Refining an antibody Fv against a Chloroflexota ferredoxin subunit

The target was the ferredoxin subunit of a non-heme iron oxygenase from Chloroflexota, and the binder was an antibody Fv.

Target sequence: MSDFRTIATTEQLPPGERIVVTVDENYIAVFNVGGTIYAIEDACTHDDGPLAEGMLIEDADNPKIECDRHGATFELKTGKPTFPAVVPIKRYPVRIEGNTIQIDVQSPY

Starting Fv: VH: QVQLQESGPGLVKPSETLSLTCTVSGYSITSGYDWNWIRQPFGKGLEWMGYISYKGYTYFNPSLKNRVTISRDTSKNQFSLKLSSVTAADTAVYYCARNGKLGRLKYWGQGTTVTVSS VL: DIQMTQSPSSLSASVGDRVTITCRASQDIFDSLNWYQQKPGKAPKLLIYYADNLESGVPSRFSGSGSGTDYTFTISSLQPEDIATYFCQQQLYRPPTFGGGTKLEIK

Folding the sequences together gives this model.
């Protein structure tokens, strides 16, 4: 069952920016990369550090977030990690309705 | 039924480290949820200090940056607060709390008063 | 940080009165606002979550409303046991932040 919740407006998250939001018990890092919104679990699967504090690698075709602790990266599109992480990050469906950004925390993939 | 109970010294000298422990019964701190510390200076509002998650991940209030550490002892089902370099402004009632489903702070300890005084 | 401005800071009312307390967020929090009751010497008790949802076991005289940045807590008919300090709290943006509180007294 999907449950999209509004967490920001598009004005609040321009390209290149990020925010961290809490929806129910989930801490979610939300990134705008070139107009595309990605929502991921805000915890590195290697060391549980907050991914929103890491460096965004704005590769045109394959954006990634680098954990600032040990340098593991995660593809924002797929959740795929690099060493030392081995477990993909959890991602959340994102929907844009009007100028609102919505996330469904009950359907992680 | 989940119960939380704060313990620790009620009096701390200025410049020392305040240390409190929350003992949890009725639920394992490694099974879910976030395990929070909140304080309330007398006659003032509540201030969220930080949490340790069931996976051991910590986040601290930026306003208390560099003074707060939260840790846990999973074998005793306890989590703990350390606040360094205390001053009289840190005199408060300290609560430990767990969120409920939907993220809201539902389960609270009774609170313990800590006074910072010479 | 999201600042929560709560008013009034204190309030006196008679049993049976309708009481309203307001809370303003420094930016839109999209209904992610809770109301707590704190009786003297006790920990806060959650009354209302997500702006207008009543927590289980809470009397129906308590209600919440509002949206965007402006939220209202209402007691429809004040009872003697409602003497307490009431706090709003936003939980969408970290760190969660609380209003300064409203001390409610009976005339």
């Amino acid at each position: 069952m999907s449950d999209f919740r509004t967490i920001a407006t598009t004005e609040q998250l321009p390209p290149g920016e990020r925010i961290v939001v809490t929806v129910d018990e989930n801490y979610i890092a939300v990134f705008n990369v070139g107009g595309t919104i990605y929502a991921i679990e805000d915890a590195c699967t290697h060391d549980d550090g907050p991914l929103a504090e890491g460096m965004l690698i704005e590769d045109a075709d394959n954006p990634k977030i680098e954990c600032d602790r040990h340098g593991a990266t995660f593809e924002l599109k797929t959740g795929k990690p690099t060493f030392p992480a081995v477990v993909p990050i959890k991602r959340y469906p994102v929907r844009i309705e009007g100028n609102t950004i919505q996330i469904d925390v009950q359907s992680p993939y | 039924q989940v119960q939380l109970q704060e313990s620790g010294p009620g009096l701390v000298k200025p410049s020392e480290t305040l240390s409190l422990t929350c003992t949890v019964s009725g639920y394992s701190i490694t099974s879910g949820y976030d395990w929070n510390w909140i304080r309330q200076p007398f006659g003032k509002g509540l201030e969220w200090m930080g949490y340790i998650s069931y996976k051991g991940y910590t986040y601290f209030n930026p306003s208390l940056k560099n003074r707060v550490t939260i840790s846990r002892d999973t074998s005793k089902n306890q989590f703990s607060l350390k606040l360094s370099s205390v001053t009289a402004a840190d005199t408060a009632v300290y609560y430990c709390a767990r969120n409920g489903k939907l993220g809201r702070l539902k389960y609270w300890g009774q609170g313990t008063t800590v006074t910072v005084s010479s | 940080d999201i600042q929560m401005t709560q008013s009034p800071s204190s309030l006196s009312a008679s049993v049976g009165d309708r009481v309203t307390i307001t809370c303003r967020a420094s930016q839109d929090i999209f209904d992610s606002l809770n109301w707590y009751q704190q009786k003297p010497g006790k920990a806060p008790k959650l009354l209302i979550y997500y702006a207008d949802n009543l927590e289980s076991g809470v009397p129906s005289r308590f209600s919440g409303s509002g949206s965007g940045t402006d939220y209202t807590f209402t007691i429809s008919s004040l009872q003697p046991e409602d003497i307490a300090t009431y706090f709003c709290q936003q939980q969408l943006y970290r760190p969660p932040t609380f209003g300064g509180g409203t001390k409610l007294e009976i005339k």

The site spanned target strands bearing Ile7, Val21 and Tyr27, nearby loops bearing Asp24, Glu25, Asp42 and Asp48, and helical Gln12. Binder residues are marked VH or VL and numbered sequentially along each chain. All structures and effects on binding were computed, not measured. Each candidate was compared with the parent sequence, the best design up to that point.

The first candidate, with arginine in place of VL Tyr93 in CDR-L3, was expected to reduce affinity sharply. The tyrosine had hydrogen-bonded to the backbone of target Ile7 and rested against Val21. With arginine, the complex could not be modelled reliably, suggesting that a flexible, charged chain was a poor substitute for the ring.

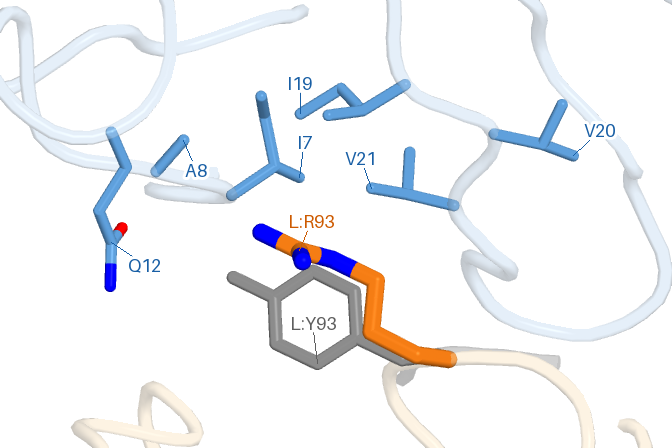
Arginine in place of VL Tyr93 near target Ile7 and Val21, with the old side chain gray, the new one orange and target residues blue. Here and below, any dashes link polar atoms that lie close in one sampled model; a bond that most other predictions lack is treated as absent in the text.

Two swaps in CDR-H3, glutamate in place of VH Lys101 and lysine in place of VH Leu102, were together expected to enhance affinity. The old lysine had only grazed target Glu25, and the glutamate found no stable partner. Lys102 kept the leucine's contact with target Asp24 and added a salt bridge, despite lying near the like-charged Arg5, to which VL Tyr50 gained a hydrogen bond. The salt bridge was a plausible cause, although neither swap was tested alone. Both entered the parent sequence.

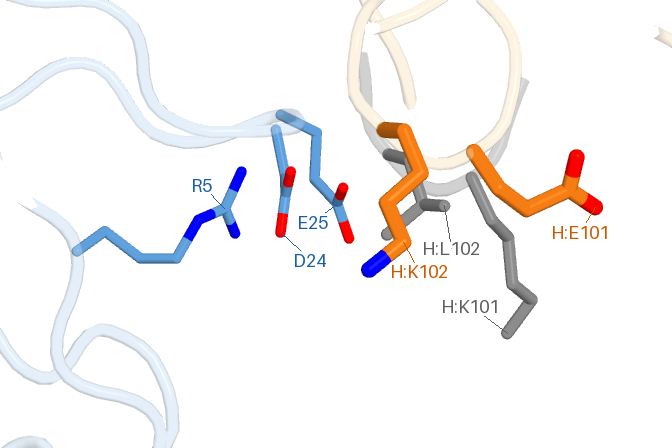
Glutamate in place of VH Lys101 and lysine in place of VH Leu102, with target Arg5, Asp24 and Glu25.

Lysine in place of neighbouring VH Gly103 was also expected to enhance affinity. Glycine had scarcely reached target Asp24 and Glu25, whereas lysine lay against Thr22, Glu25 and Tyr27, probably filling unused space with a charge suited to the acidic loop. Elsewhere, VH Lys55 gained a salt bridge to target Asp48, VL Tyr93 a hydrogen bond to Gln12, and VL Arg94 a backbone bond to Val20. The swap was kept.

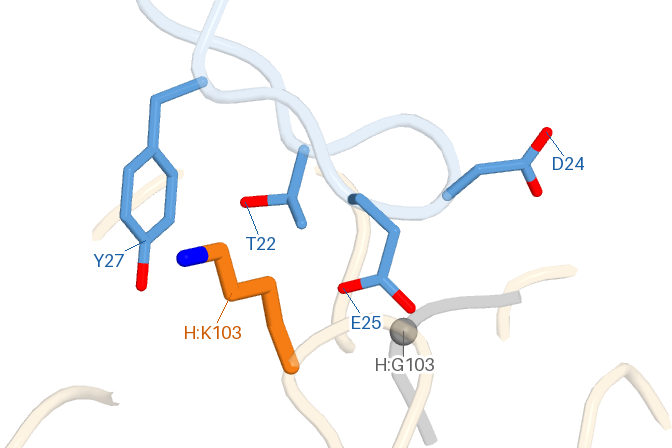
Lysine in place of VH Gly103, with target Thr22, Asp24, Glu25 and Tyr27.

With arginine in place of VH Tyr59 in CDR-H2, affinity was expected to rise again. The tyrosine had merely brushed target Glu53. Arginine formed a salt bridge with Asp42, hydrogen-bonded to the backbones of Asp42 and Asp48, and leaned on Pro50. This network apparently outweighed the loss of the VH Lys55 salt bridge and of VH Tyr57's contact with target Gly49. The arginine was carried forward.

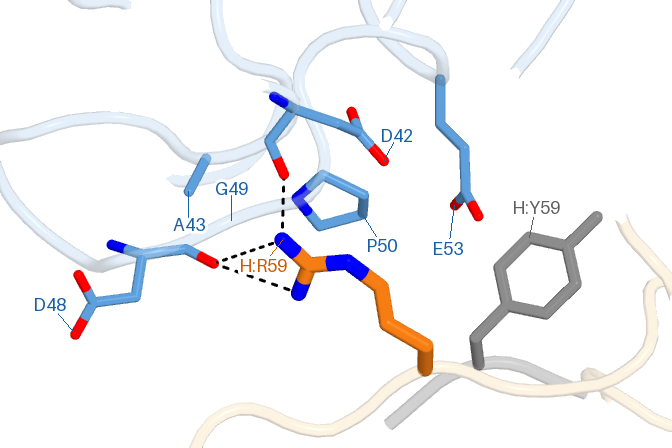
Arginine in place of VH Tyr59, with target Asp42, Asp48, Pro50 and Glu53.

Asparagine in place of VL Gln27 in CDR-L1 was expected to leave affinity about unchanged. The shorter amide almost lost touch with target Gln12, against which glutamine had rested, so that contact seemed to contribute little. The parent sequence stood.

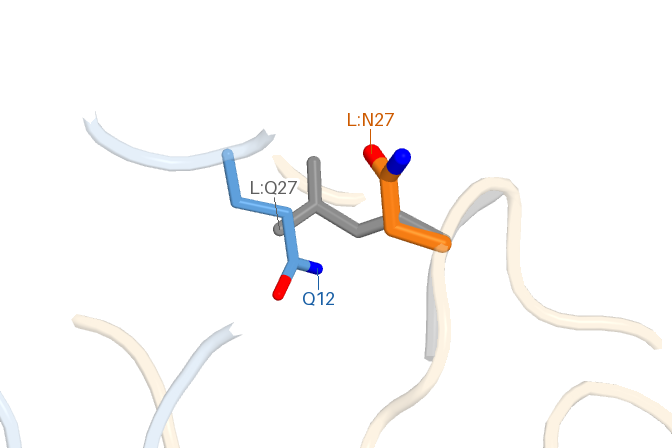
Asparagine in place of VL Gln27, beside target Gln12.

In the same loop, leucine in place of VL Phe30 was expected to reduce affinity greatly. Phenylalanine had covered target Thr6, Ile7 and Ala8, and no dependable binding arrangement emerged without it. Leucine is also hydrophobic, so the ring's size or flat face probably mattered along this strand.

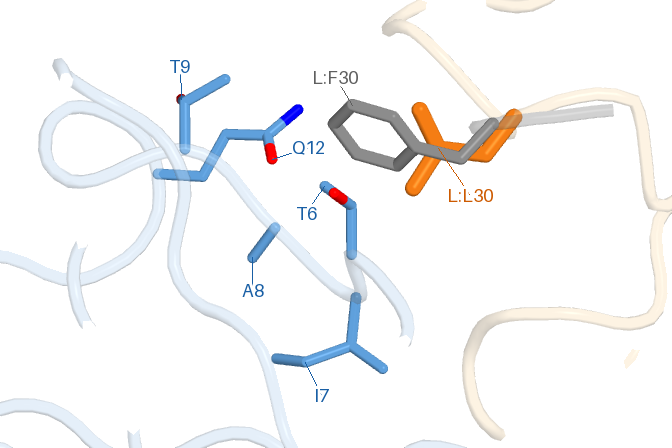
Leucine in place of VL Phe30, with target Thr6, Ile7 and Ala8.

The next candidate combined phenylalanine in place of VH Tyr51 with glycine in place of VL Gln91, and little change in affinity was expected. Either ring in CDR-H2 lay against target Tyr27, suggesting that the hydroxyl was dispensable. The CDR-L3 position only skimmed target Thr22 before and after, while VL Gln27 lost contact with Gln12. Neither swap was adopted.

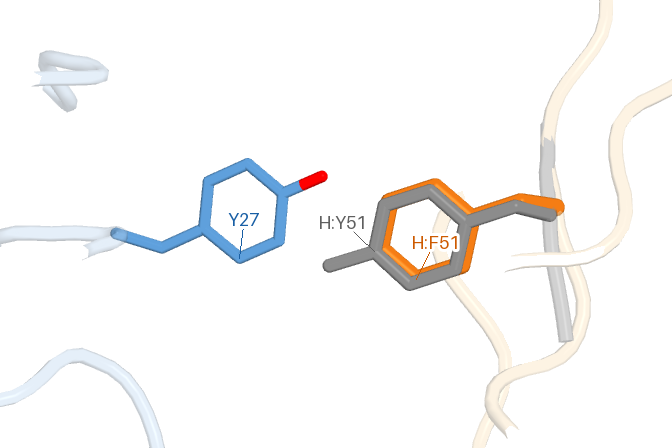
Phenylalanine in place of VH Tyr51, beside target Tyr27.

Asparagine in place of VH Asp34, paired with phenylalanine in place of VL Leu92, was expected to reduce affinity severely. Asp34 in CDR-H1 had touched and hydrogen-bonded to target Tyr27. Leu92 in CDR-L3 had nestled against target Ile7 and Val21 and bonded to Thr22, backbone to backbone. The candidate gave no trustworthy complex. Lost charge, crowding by the larger ring, or both could have been responsible.

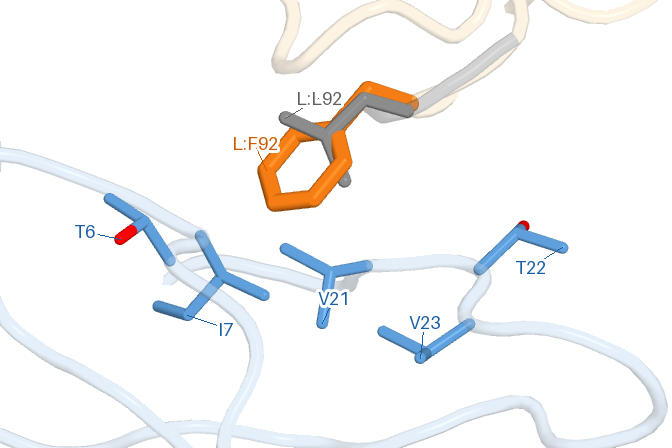
Phenylalanine in place of VL Leu92, laid onto the earlier design's pose near target Ile7, Val21 and Thr22.

For phenylalanine in place of VH Tyr57 in CDR-H2, the expected affinity was much the same. A hydrogen bond to target Asp48 disappeared, but the ring still lay against that residue, implying that the hydroxyl added little. The parent sequence was retained.

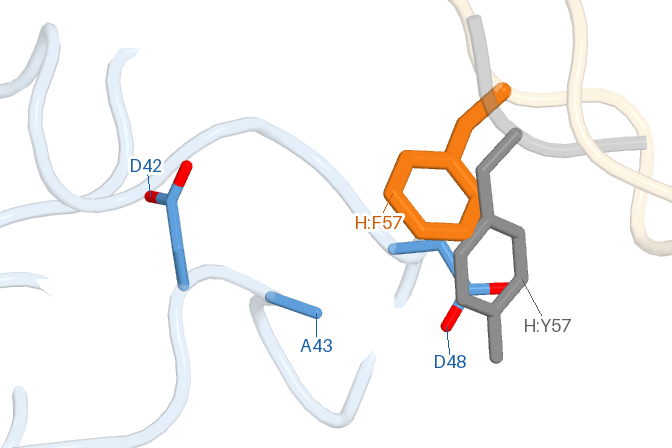
Phenylalanine in place of VH Tyr57, with target Asp42, Ala43 and Asp48.

Leucine in place of VL Phe30 returned alongside tryptophan in place of VL Tyr93, and a steep reduction in affinity was expected. The parent's rings had covered target Thr6 through Ala8, Ile19 and Val21, with the tyrosine also bonding to Ile7 and Gln12. The candidate could not be placed on the target with confidence. Since the leucine alone had done the same, tryptophan's own effect remained unknown.

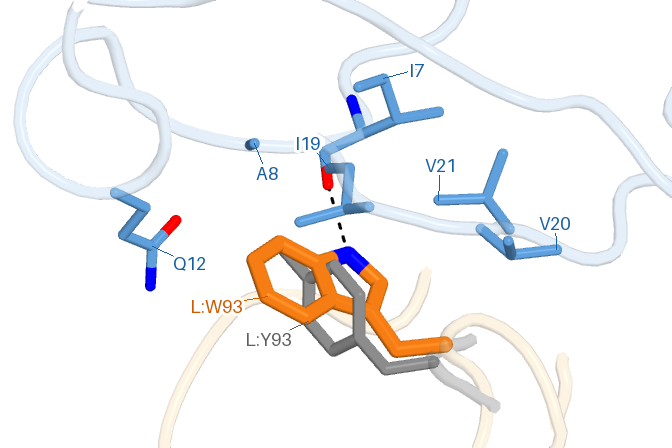
Tryptophan in place of VL Tyr93, with target Ile7, Gln12, Ile19 and Val21.

Threonine in place of VH Asp34 was expected to reduce affinity markedly. It hardly reached target Tyr27, so aspartate's hydrogen bond was lost, and VL Gln27 and Tyr93 both lost interactions with target Gln12. A carboxylate accepts hydrogen bonds well, and this one may have steadied the whole interface.

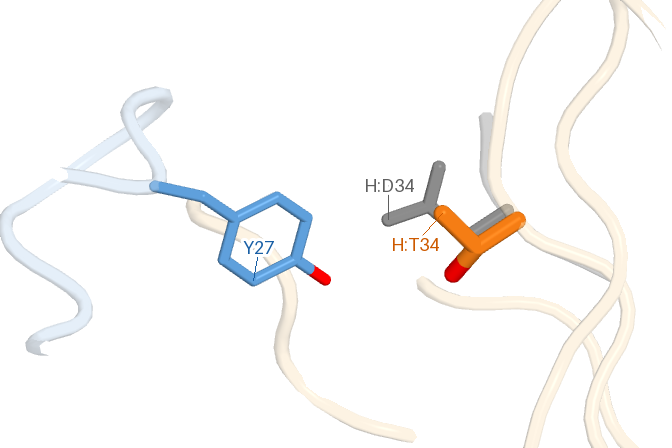
Threonine in place of VH Asp34, beside target Tyr27.

A large reduction in affinity was likewise expected from leucine in place of VL Tyr93. Leucine still met target Val21, but gave up Ile19 and the hydrogen bonds to Ile7 and Gln12. VH Lys102 also lost a backbone bond to target Glu25. Hydrophobic character alone appeared insufficient here.

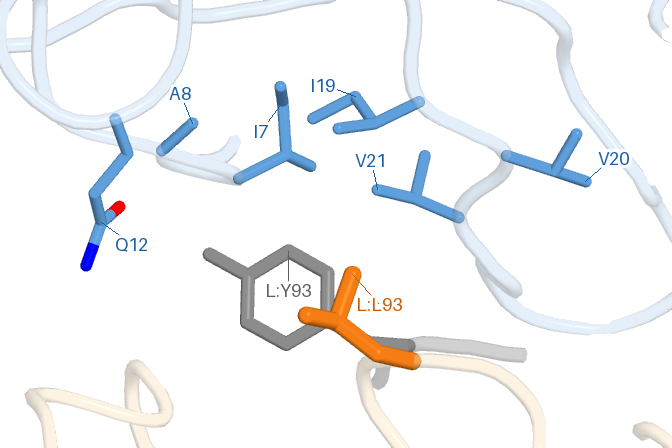
Leucine in place of VL Tyr93, with target Ile7, Gln12, Ile19 and Val21.

Glutamate in place of VL Tyr93 was expected to reduce affinity heavily as well. Of the tyrosine's contacts, only that with target Ile19 survived. VL Leu92 drew away from Val21, and VH Lys102 again lost its bond to Glu25. Taken with arginine and leucine, this suggested that the position needed both a broad nonpolar ring and a hydrogen-bonding tip.

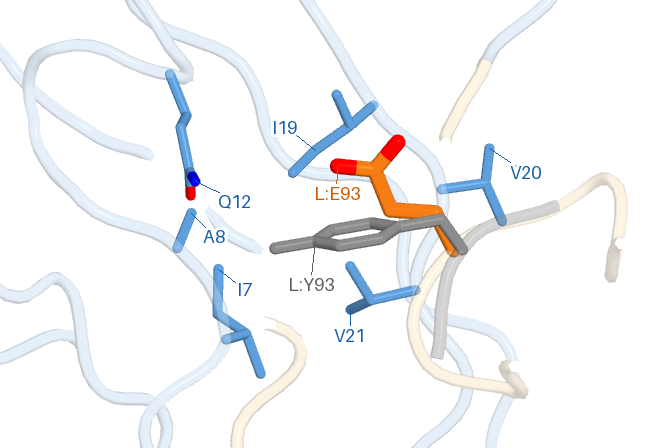
Glutamate in place of VL Tyr93, with target Ile7, Gln12, Ile19 and Val21.

Leucine in place of VL Arg94 in CDR-L3 was expected to have no appreciable effect on affinity. The salt bridge to target Asp42 vanished, while the backbone bond to Val20 and the contacts with Val20 and Tyr27 remained. VH Arg59 gained contact with target Tyr27 and lost its bond to the Asp48 backbone. It still paired with Asp42, perhaps making a second positive charge redundant. The swap was set aside.

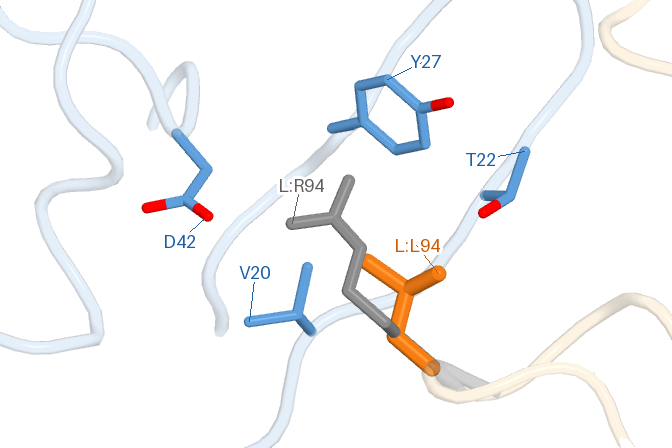
Leucine in place of VL Arg94, with target Val20, Thr22, Tyr27 and Asp42.

With methionine in place of VH Asp34, affinity was expected to fall substantially. No credible complex was obtained. Methionine is longer and largely nonpolar, and like threonine it presumably could not reproduce aspartate's hydrogen bond to target Tyr27.

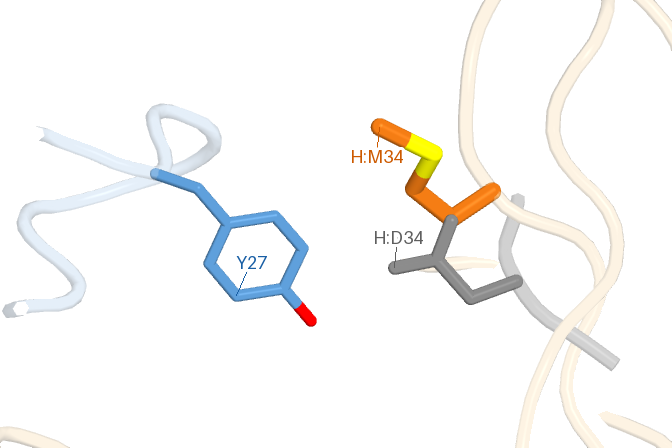
Methionine in place of VH Asp34, beside target Tyr27.

Proline in place of VL Asp28 in CDR-L1 was expected to enhance affinity. Aspartate had made only glancing contact with target Gln12. Proline settled against it and formed a backbone hydrogen bond, and VL Gln27 gained a hydrogen bond to the same residue. Proline restricts backbone motion and may have held the loop in a suitable shape. The swap was kept.

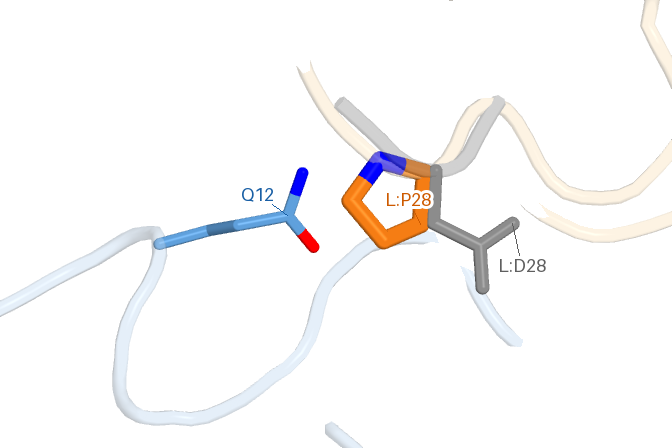
Proline in place of VL Asp28, beside target Gln12.

This candidate was the best overall, carrying VH Glu101, Lys102, Lys103 and Arg59 together with VL Pro28. Its predicted affinity was far better than that of the starting Fv, and its interface was modelled with confidence.

Final Fv: VH: QVQLQESGPGLVKPSETLSLTCTVSGYSITSGYDWNWIRQPFGKGLEWMGYISYKGYTRFNPSLKNRVTISRDTSKNQFSLKLSSVTAADTAVYYCARNGEKKRLKYWGQGTTVTVSS VL: DIQMTQSPSSLSASVGDRVTITCRASQPIFDSLNWYQQKPGKAPKLLIYYADNLESGVPSRFSGSGSGTDYTFTISSLQPEDIATYFCQQQLYRPPTFGGGTKLEIK

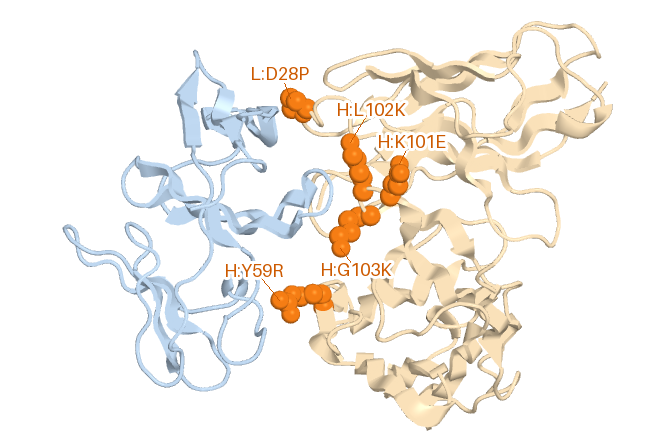
The whole final complex, with the target pale blue, the binder pale orange and side chains that differ from the start as orange spheres.

The predictions favored an interface carried by VL Phe30, VL Tyr93 and VH Asp34: an aromatic ring across target Thr6 through Ala8, a tyrosine covering Ile19 and Val21 while bonding to Ile7 and Gln12, and a short carboxylate facing Tyr27. Around these, they favored long, positive side chains at VH 59, 102 and 103, toward target Asp42, Asp24 and Glu25 respectively, and proline at VL 28 beside Gln12. The hydroxyls of VH Tyr51 and Tyr57 and the charge of VL Arg94 appeared optional. They argued against leucine at VL 30, leucine or charged residues at VL 93, threonine or methionine at VH 34, and combining VH Asn34 with VL Phe92.